# Fitting a minibinder to a helical face of an amidotransferase domain

The surface in question is a mostly helical patch, edged by loops, on an Asn/Gln amidotransferase domain-containing protein from Chloroflexota. It mixes hydrophobic side chains with polar and charged ones, and the binder has 63 residues with which to cover it.

Target: MGLSDYDTELLTISRATADYFETALNSDTSPSNEMAKAIGNWMLGEMARLQNQTGTLLDDVNIAPGQIVELQKLVDGGTLSSSMAKAVFEKMYNTGADPQAITEADGLAQISDSDAVGAAIDDAISANPQPVWDYLEGKESAMQFLVGQVMRITRGKANPQMTTELLKNKLEAMK

Starting binder: MSRRERRRELLRRLFKEDLEEFAELAVEEPELFDELGQPVDEEAEDEALERMLRRIEERERRR

A model of the two together, with the target as the first chain:
Amino acid sequence: MGLSDYDTELLTISRATADYFETALNSDTSPSNEMAKAIGNWMLGEMARLQNQTGTLLDDVNIAPGQIVELQKLVDGGTLSSSMAKAVFEKMYNTGADPQAITEADGLAQISDSDAVGAAIDDAISANPQPVWDYLEGKESAMQFLVGQVMRITRGKANPQMTTELLKNKLEAMK
Amino acid sequence: MSRRERRRELLRRLFKEDLEEFAELAVEEPELFDELGQPVDEEAEDEALERMLRRIEERERRR
Repeated sequence: MGLSDYDTELLTISRATADYFETALNSDTSPSNEMAKAIGNWMLGEMARLQNQTGTLLDDVNIAPGQIVELQKLVDGGTLSSSMAKAVFEKMYNTGADPQAITEADGLAQISDSDAVGAAIDDAISANPQPVWDYLEGKESAMQFLVGQVMRITRGKANPQMTTELLKNKLEAMK
Repeated sequence: MSRRERRRELLRRLFKEDLEEFAELAVEEPELFDELGQPVDEEAEDEALERMLRRIEERERRR
């Protein structure tokens, strides 16, 4: 009674895989369907890839089931992008370190404070008057260039979705 | 597909489907991004967009 559709899919692979999934899910006090899907995606995607590359059986994997939930919470909370989360996952796999510790040690947290992103946007606009002018004249690719400049100013840490939204709003207001 | 429609599709991918990979590329390969800031004409702009998306697709395959 209570086996999710995700447990059923994982049992097609192995009992150990299903037990790992259930242990991860039970480490969360109030797991959502979205979290369950994310755990399965991590197991069937990135973890399976790394296991194949290293020849590691699931029983010997350095990642504790609960650490997957901890990693996904950093993604859901906006601290890590999807790309950074994969990088953190690989370090977890190789070292056994907690995702929060890796994120802090490597300085991977995104900047999601709208005032901080807005300041970087102002800097990008000030530094790049010709692309700004090009955008105002209708050249949509200038927008992508400016987003890239914000990413360079923030050393890759600005939240890209927030950057795009705020930059577009600022440029449209200049018309 | 017209050139305008193709350009719109390329930009849609960069703003939605591939935004995170685009953001990483901007930091890692800034020369590719500089092409978008100073295209000499619409053909050069289209070529830069296509190069950028091709590079993103290559990176996605390696992951």

All structures and outcomes here are computed, with a structural model's judgment of the interface standing in for an assay. Each design is compared with its parent, the best sequence so far.

## Design 1

Changing binder leucine 14 to methionine, glutamate 20 to lysine and glutamate 45 to leucine reduces predicted binding. The positions lie in helices 1, 2 and 4, and two lose a negative charge. Neither sequence docks convincingly, so no contact explains the drop, and the starting binder remains the parent.

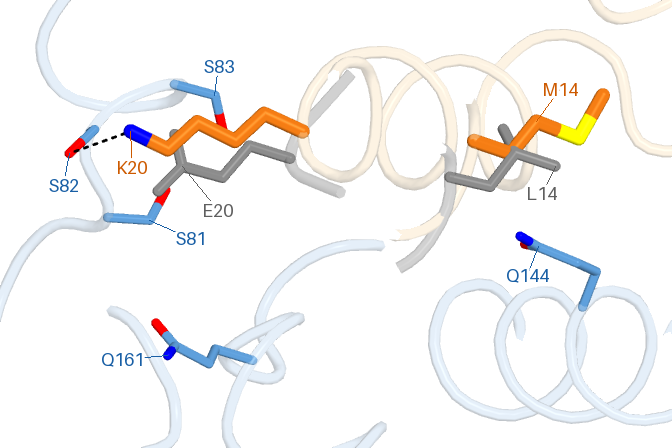
Glutamate 20 to lysine and leucine 14 to methionine near target Ser82, Ser83 and Gln144, with old side chains gray, new ones orange and target residues blue. Only one of the repeated predictions is pictured each time, with dashes for its possible hydrogen bonds; the description keeps to bonds found in a majority of the models.

## Design 2

With phenylalanine 15 to serine and glutamate 20 to proline, predicted binding is weaker. Helix 1 loses an aromatic ring, and proline could distort helix 2, but without a reliable pose neither can be blamed.

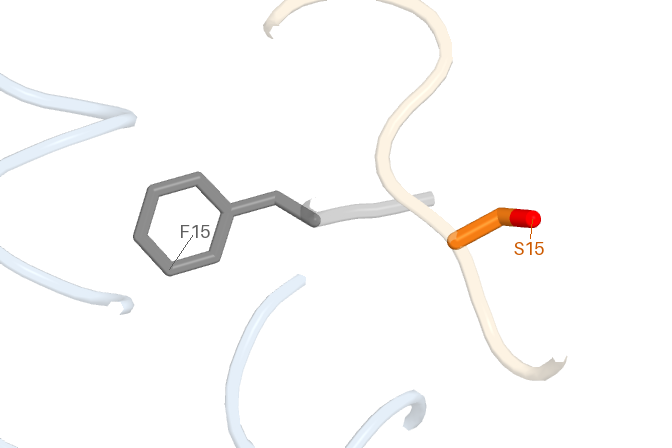
Phenylalanine 15 to serine, old binder overlaid on the new pose, with no target residue close enough to draw.

## Design 3

Phenylalanine 15 to valine, valine 27 to glutamine and proline 30 to alanine make the binder less likely to bind, by the model. Each of the first three helices loses some nonpolar surface, though the placement is too uncertain to say whether that matters.

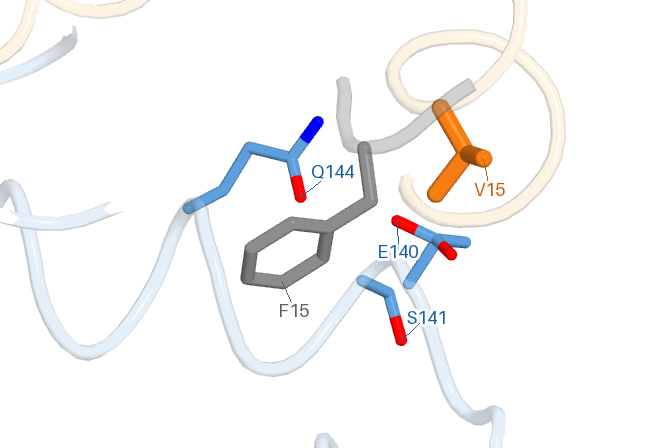
Phenylalanine 15 to valine near target Glu140, Ser141 and Gln144, old binder overlaid on the new pose.

## Design 4

Phenylalanine 15 to tyrosine plus arginine 63 to glutamine is predicted to weaken binding. This adds a hydroxyl in helix 1 and neutralizes the last side chain, again with no dependable contacts to interpret.

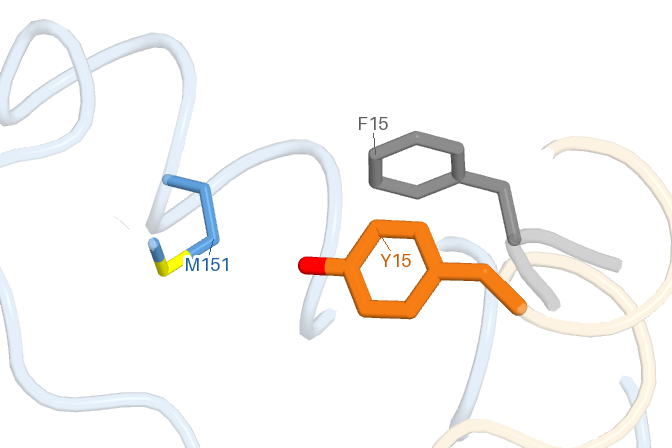
Phenylalanine 15 to tyrosine near target Met151, old binder overlaid on the new pose.

## Design 5

A binder with alanine 23 to serine and glutamate 45 to isoleucine is predicted to bind worse. Helix 2 becomes more polar and helix 4 greasier, and the docking stays unresolved.

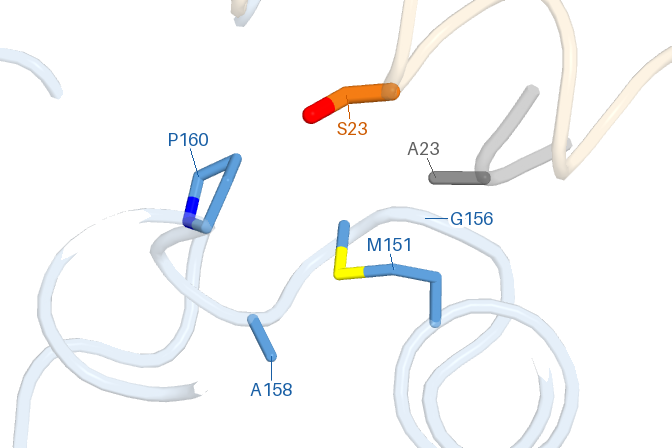
Alanine 23 to serine near target Met151, Gly156, Ala158 and Pro160.

## Design 6

Pairing phenylalanine 15 to tyrosine with glutamate 45 to phenylalanine reduces predicted binding. The extra ring in helix 4 yields no trustworthy pose, leaving the cause open.

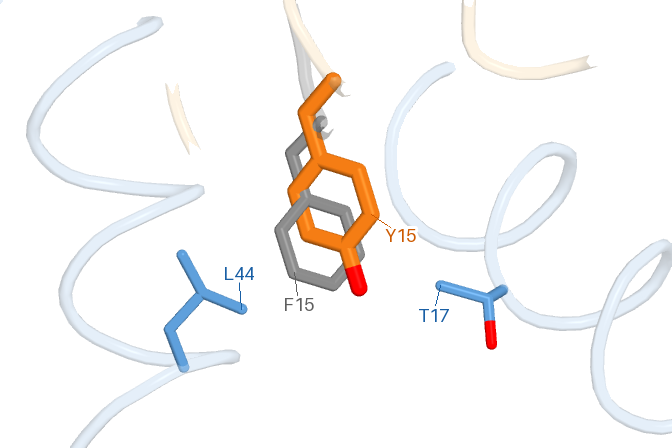
Phenylalanine 15 to tyrosine near target Thr17 and Leu44, old binder overlaid on the new pose.

## Design 7

For glutamate 24 to asparagine, leucine 36 to glutamine and arginine 63 to serine, predicted binding is weaker. Two charges and a helix 3 hydrophobe give way to neutral polar groups. The model cannot place this binder reliably, and the parent is still the starting sequence.

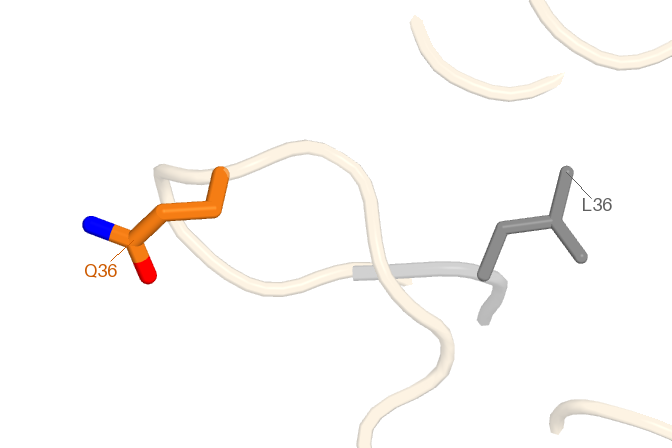
Leucine 36 to glutamine, old binder overlaid on the new pose, with no target residue close enough to draw.

## Design 8

Phenylalanine 33 to valine with glutamine 38 to tyrosine is predicted to strengthen binding greatly. A well-defined pose now appears. Binder Val33, in helix 3, rests against target Phe145. Binder Tyr38, in the following loop, lies against target Pro131 and Phe145 and hydrogen bonds to Asn128.

Plausibly, the compact valine leaves room for the target's ring, while tyrosine supplies both a flat packing surface and a polar tip. The substitutions arrive together, so they share the credit, and both pass into the new parent.

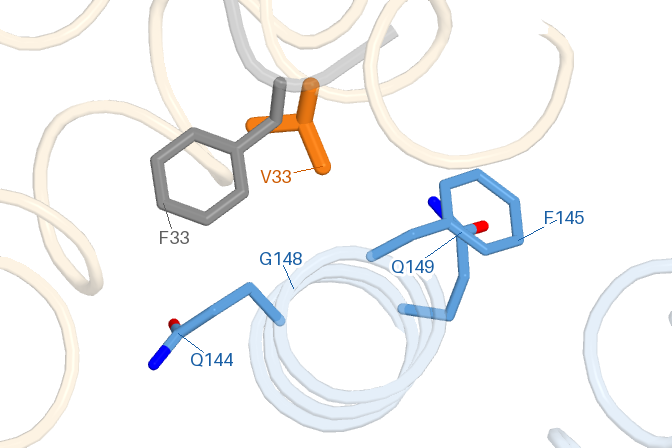
Phenylalanine 33 to valine near target Gln144, Phe145, Gly148 and Gln149.

## Design 9

After glutamate 24 to glutamine and proline 30 to aspartate, the design is far less likely to bind, by the model. In the parent, Glu24 hydrogen bonds to target Ser83, and Pro30 in helix 3 leans on target Arg152. The variant has no settled pose. Aspartate might seem a natural partner for arginine, but proline's packing or rigidity may matter more, or the neutral glutamine may be a poorer acceptor. Both substitutions are dropped.

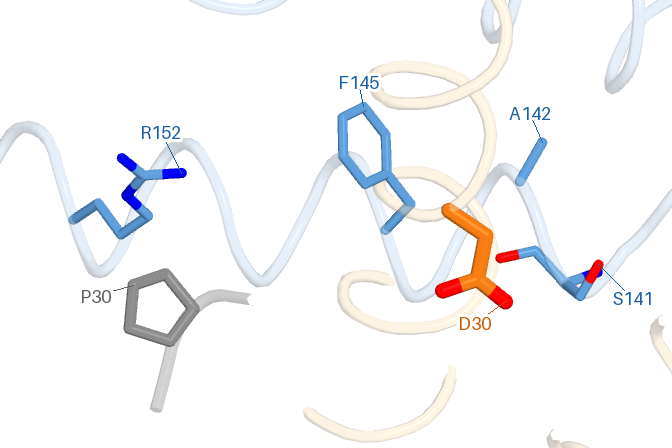
Proline 30 to aspartate near target Phe145 and Arg152, variant overlaid on the parent's pose.

## Design 10

Alanine 26 to lysine and glutamate 45 to phenylalanine leave predicted binding much weaker. The parent's Ala26, in helix 2, sits against target Gly148, a close approach that probably cannot accommodate lysine. Its Glu45 touches target Lys139 and hydrogen bonds to Ser141, a bond phenylalanine cannot make. Either could explain why the model no longer finds a clear pose, and the parent stands.

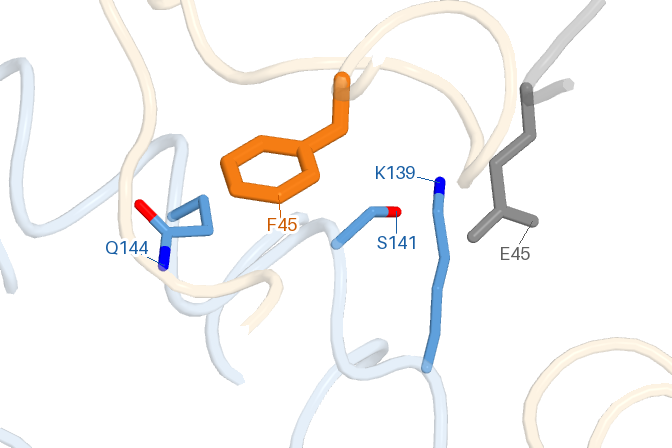
Glutamate 45 to phenylalanine near target Lys139, Ser141 and Gln144, variant overlaid on the parent's pose.

## Design 11

Leucine 10 to arginine, phenylalanine 15 to serine and glutamate 60 to arginine improve predicted binding. Positions 10 and 60, in helices 1 and 4, make no lasting target contact before or after. Binder Phe15 lies against target Met143 and Thr164, and Ser15 gives up both.

Elsewhere, binder Glu20 gains a hydrogen bond to target Ser82, Lys16 reaches Gln161, and Leu11 moves from Ser141 to Gln144. Binder Leu14 and Val27 lose their contacts with target Gln144 and Met151, respectively. Removing the ring may let the binder settle differently, though the added positive charge could also contribute. Ser15 also appears in design 2, so its partners and background seem to matter. All three substitutions carry forward.

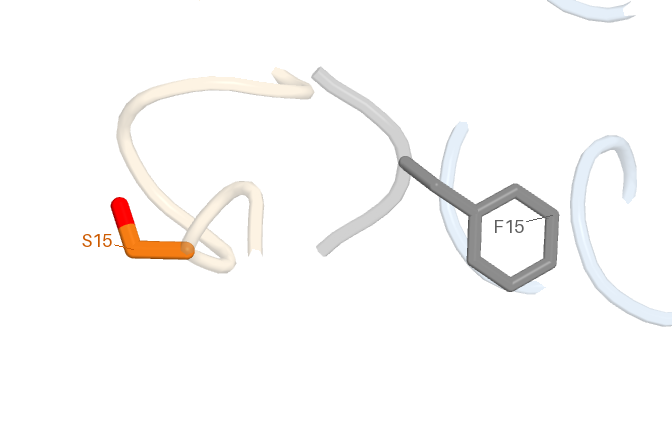
Phenylalanine 15 to serine, old binder overlaid on the new pose, with no target residue close enough to draw.

## Design 12

With aspartate 18 to serine and glutamate 28 to aspartate, the design is predicted to bind better. Neither position, in the loop before helix 2 and in that helix, touches the target consistently in either version, so the effect looks indirect. Binder Leu11 returns from target Gln144 to Ser141, and Leu14 meets Gln144 with both packing and a backbone hydrogen bond. Binder Lys16 leaves target Gln161, and Glu20 leaves Ser81. A subtle reseating of helix 1 may be responsible. This becomes the parent.

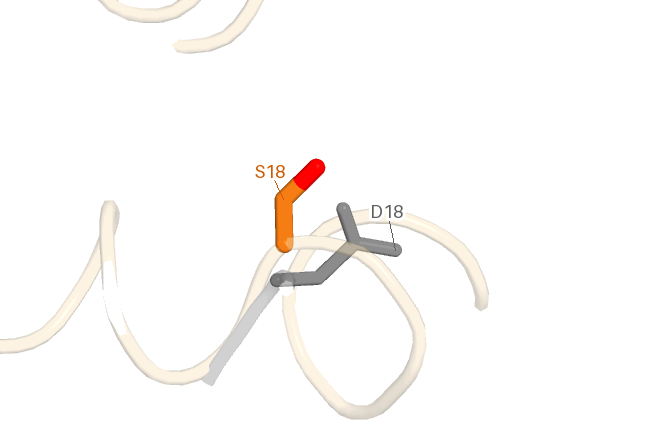
Aspartate 18 to serine, with no target residue close enough to draw.

## Design 13

Valine 33 to lysine together with tyrosine 38 to phenylalanine sharply reduces predicted binding. Both parent residues contact target Phe145. Lysine brings a charge to that hydrophobic spot, and phenylalanine lacks the hydroxyl for bonding to target Asn128. The pose becomes uncertain, possibly for both reasons, and neither substitution is kept.

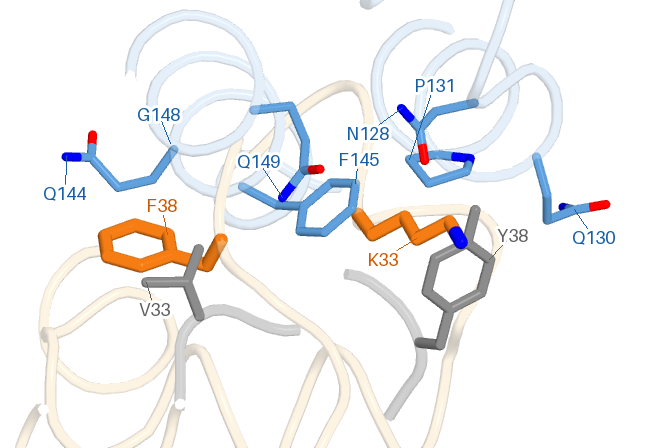
Tyrosine 38 to phenylalanine and valine 33 to lysine near target Asn128, Pro131 and Phe145, variant overlaid on the parent's pose.

## Design 14

Aspartate 34 to alanine and glutamate 35 to glutamine, both in helix 3, are predicted to weaken binding substantially. Binder Asp34 forms a salt bridge with target Arg152, which Ala34 can only touch. Position 35 has no steady contact either way, making the lost bridge the likelier cause.

The binder also shifts. Its Leu19 picks up target Met143, Gln144 and Val147, while Leu11 loses Glu140 and Ser141, and Leu14 loses its backbone bond to Gln144. The parent is retained.

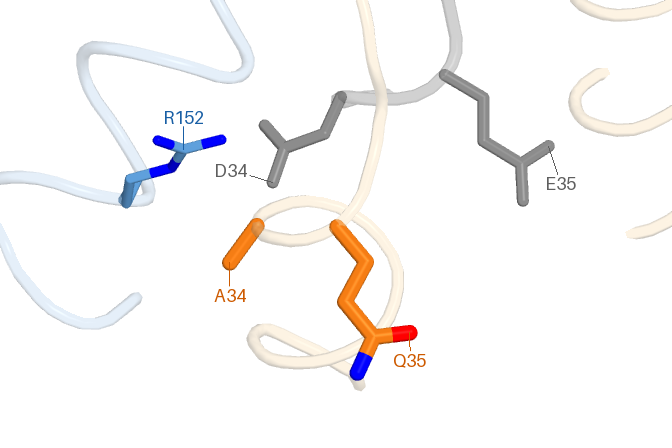
Aspartate 34 to alanine and glutamate 35 to glutamine with target Arg152, old binder overlaid on the new pose.

## Design 15

With leucine 19 to tryptophan and valine 33 to methionine, predicted binding is far weaker. In helix 2, binder Leu19 fits against target Pro160 and Gln161, whereas Trp19 meets Thr164. Binder Met33 reaches target Gln144 and Gly148 instead of Phe145.

In the altered pose, binder Asp34 touches target Phe145, and Tyr38 finds Asp134 and Lys139, but the same helix 1 contacts disappear as in design 14. The larger side chains probably push the binder out of register, and both are discarded.

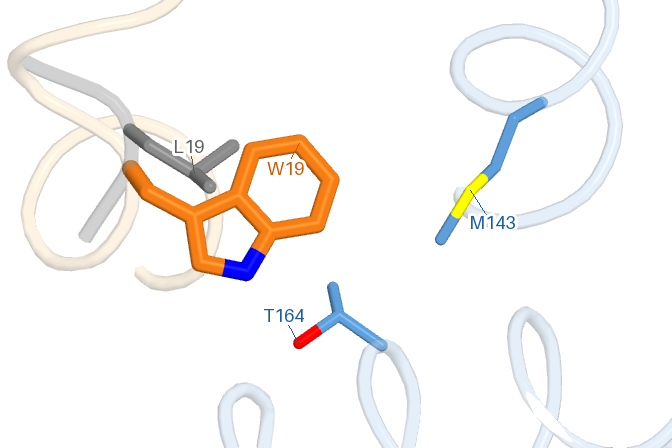
Leucine 19 to tryptophan near target Met143 and Thr164, old binder overlaid on the new pose.

## Design 16

Leucine 19 to aspartate, phenylalanine 22 to asparagine and proline 39 to aspartate give a design predicted to bind much worse. In the parent, Leu19 covers target Pro160 and Gln161, and Phe22 spans Gln144, Val147 and Gly148, while the loop residue Pro39 only grazes Lys139. No convincing pose survives, most plausibly because helix 2 trades two hydrophobic anchors for polar groups that are costly to bury.

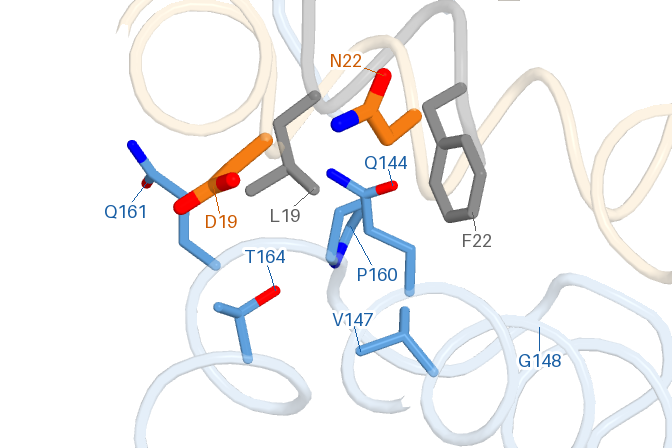
Leucine 19 to aspartate and phenylalanine 22 to asparagine near target Gln144, Val147, Gly148, Pro160 and Gln161.

## What the target wants

Design 12 is the best overall, with a confidently modelled interface and far stronger predicted binding than the start. It carries Arg10, Ser15, Ser18, Asp28, Val33, Tyr38 and Arg60.

Final binder: MSRRERRRERLRRLSKESLEEFAELAVDEPELVDELGYPVDEEAEDEALERMLRRIEERRRRR

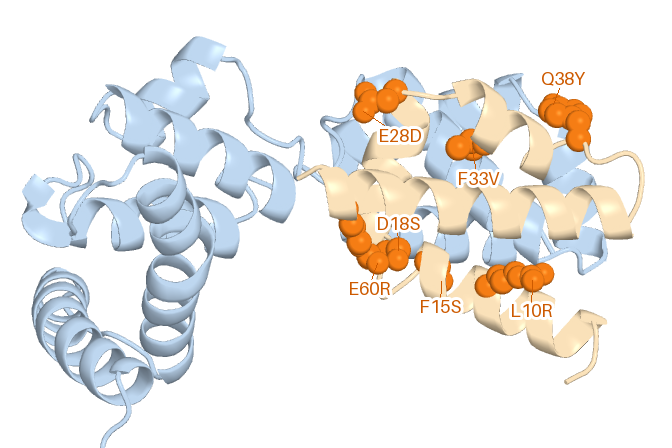
The final complex, target pale blue and binder pale orange, with side chains that differ from the start as orange spheres.

The predictions favor a closely fitted hydrophobic core. Binder Val33, Leu36 and Tyr38 surround target Phe145. Along helix 2, Leu19 and Phe22 cover target Pro160 and Val147, the small Ala23 and Val27 meet Met151, and Ala26 fits against Gly148. Binder Leu11 and Leu14 extend the contact to target Glu140, Ser141 and Gln144.

Around that core, the model favors specific polar partners: binder Asp34 for target Arg152, with Pro30 alongside, the Tyr38 hydroxyl for Asn128, and Glu20, Glu24 and Glu45 for the Ser82 backbone, Ser83 and Ser141, respectively.

Since every substitution comes with others, single-position advice is inference. Still, the predictions argue against bulk or charge at binder positions 19, 26 and 33, a small polar residue at 22, replacing Pro30, and removing the acids at 24, 34 and 45 or the hydroxyl at 38.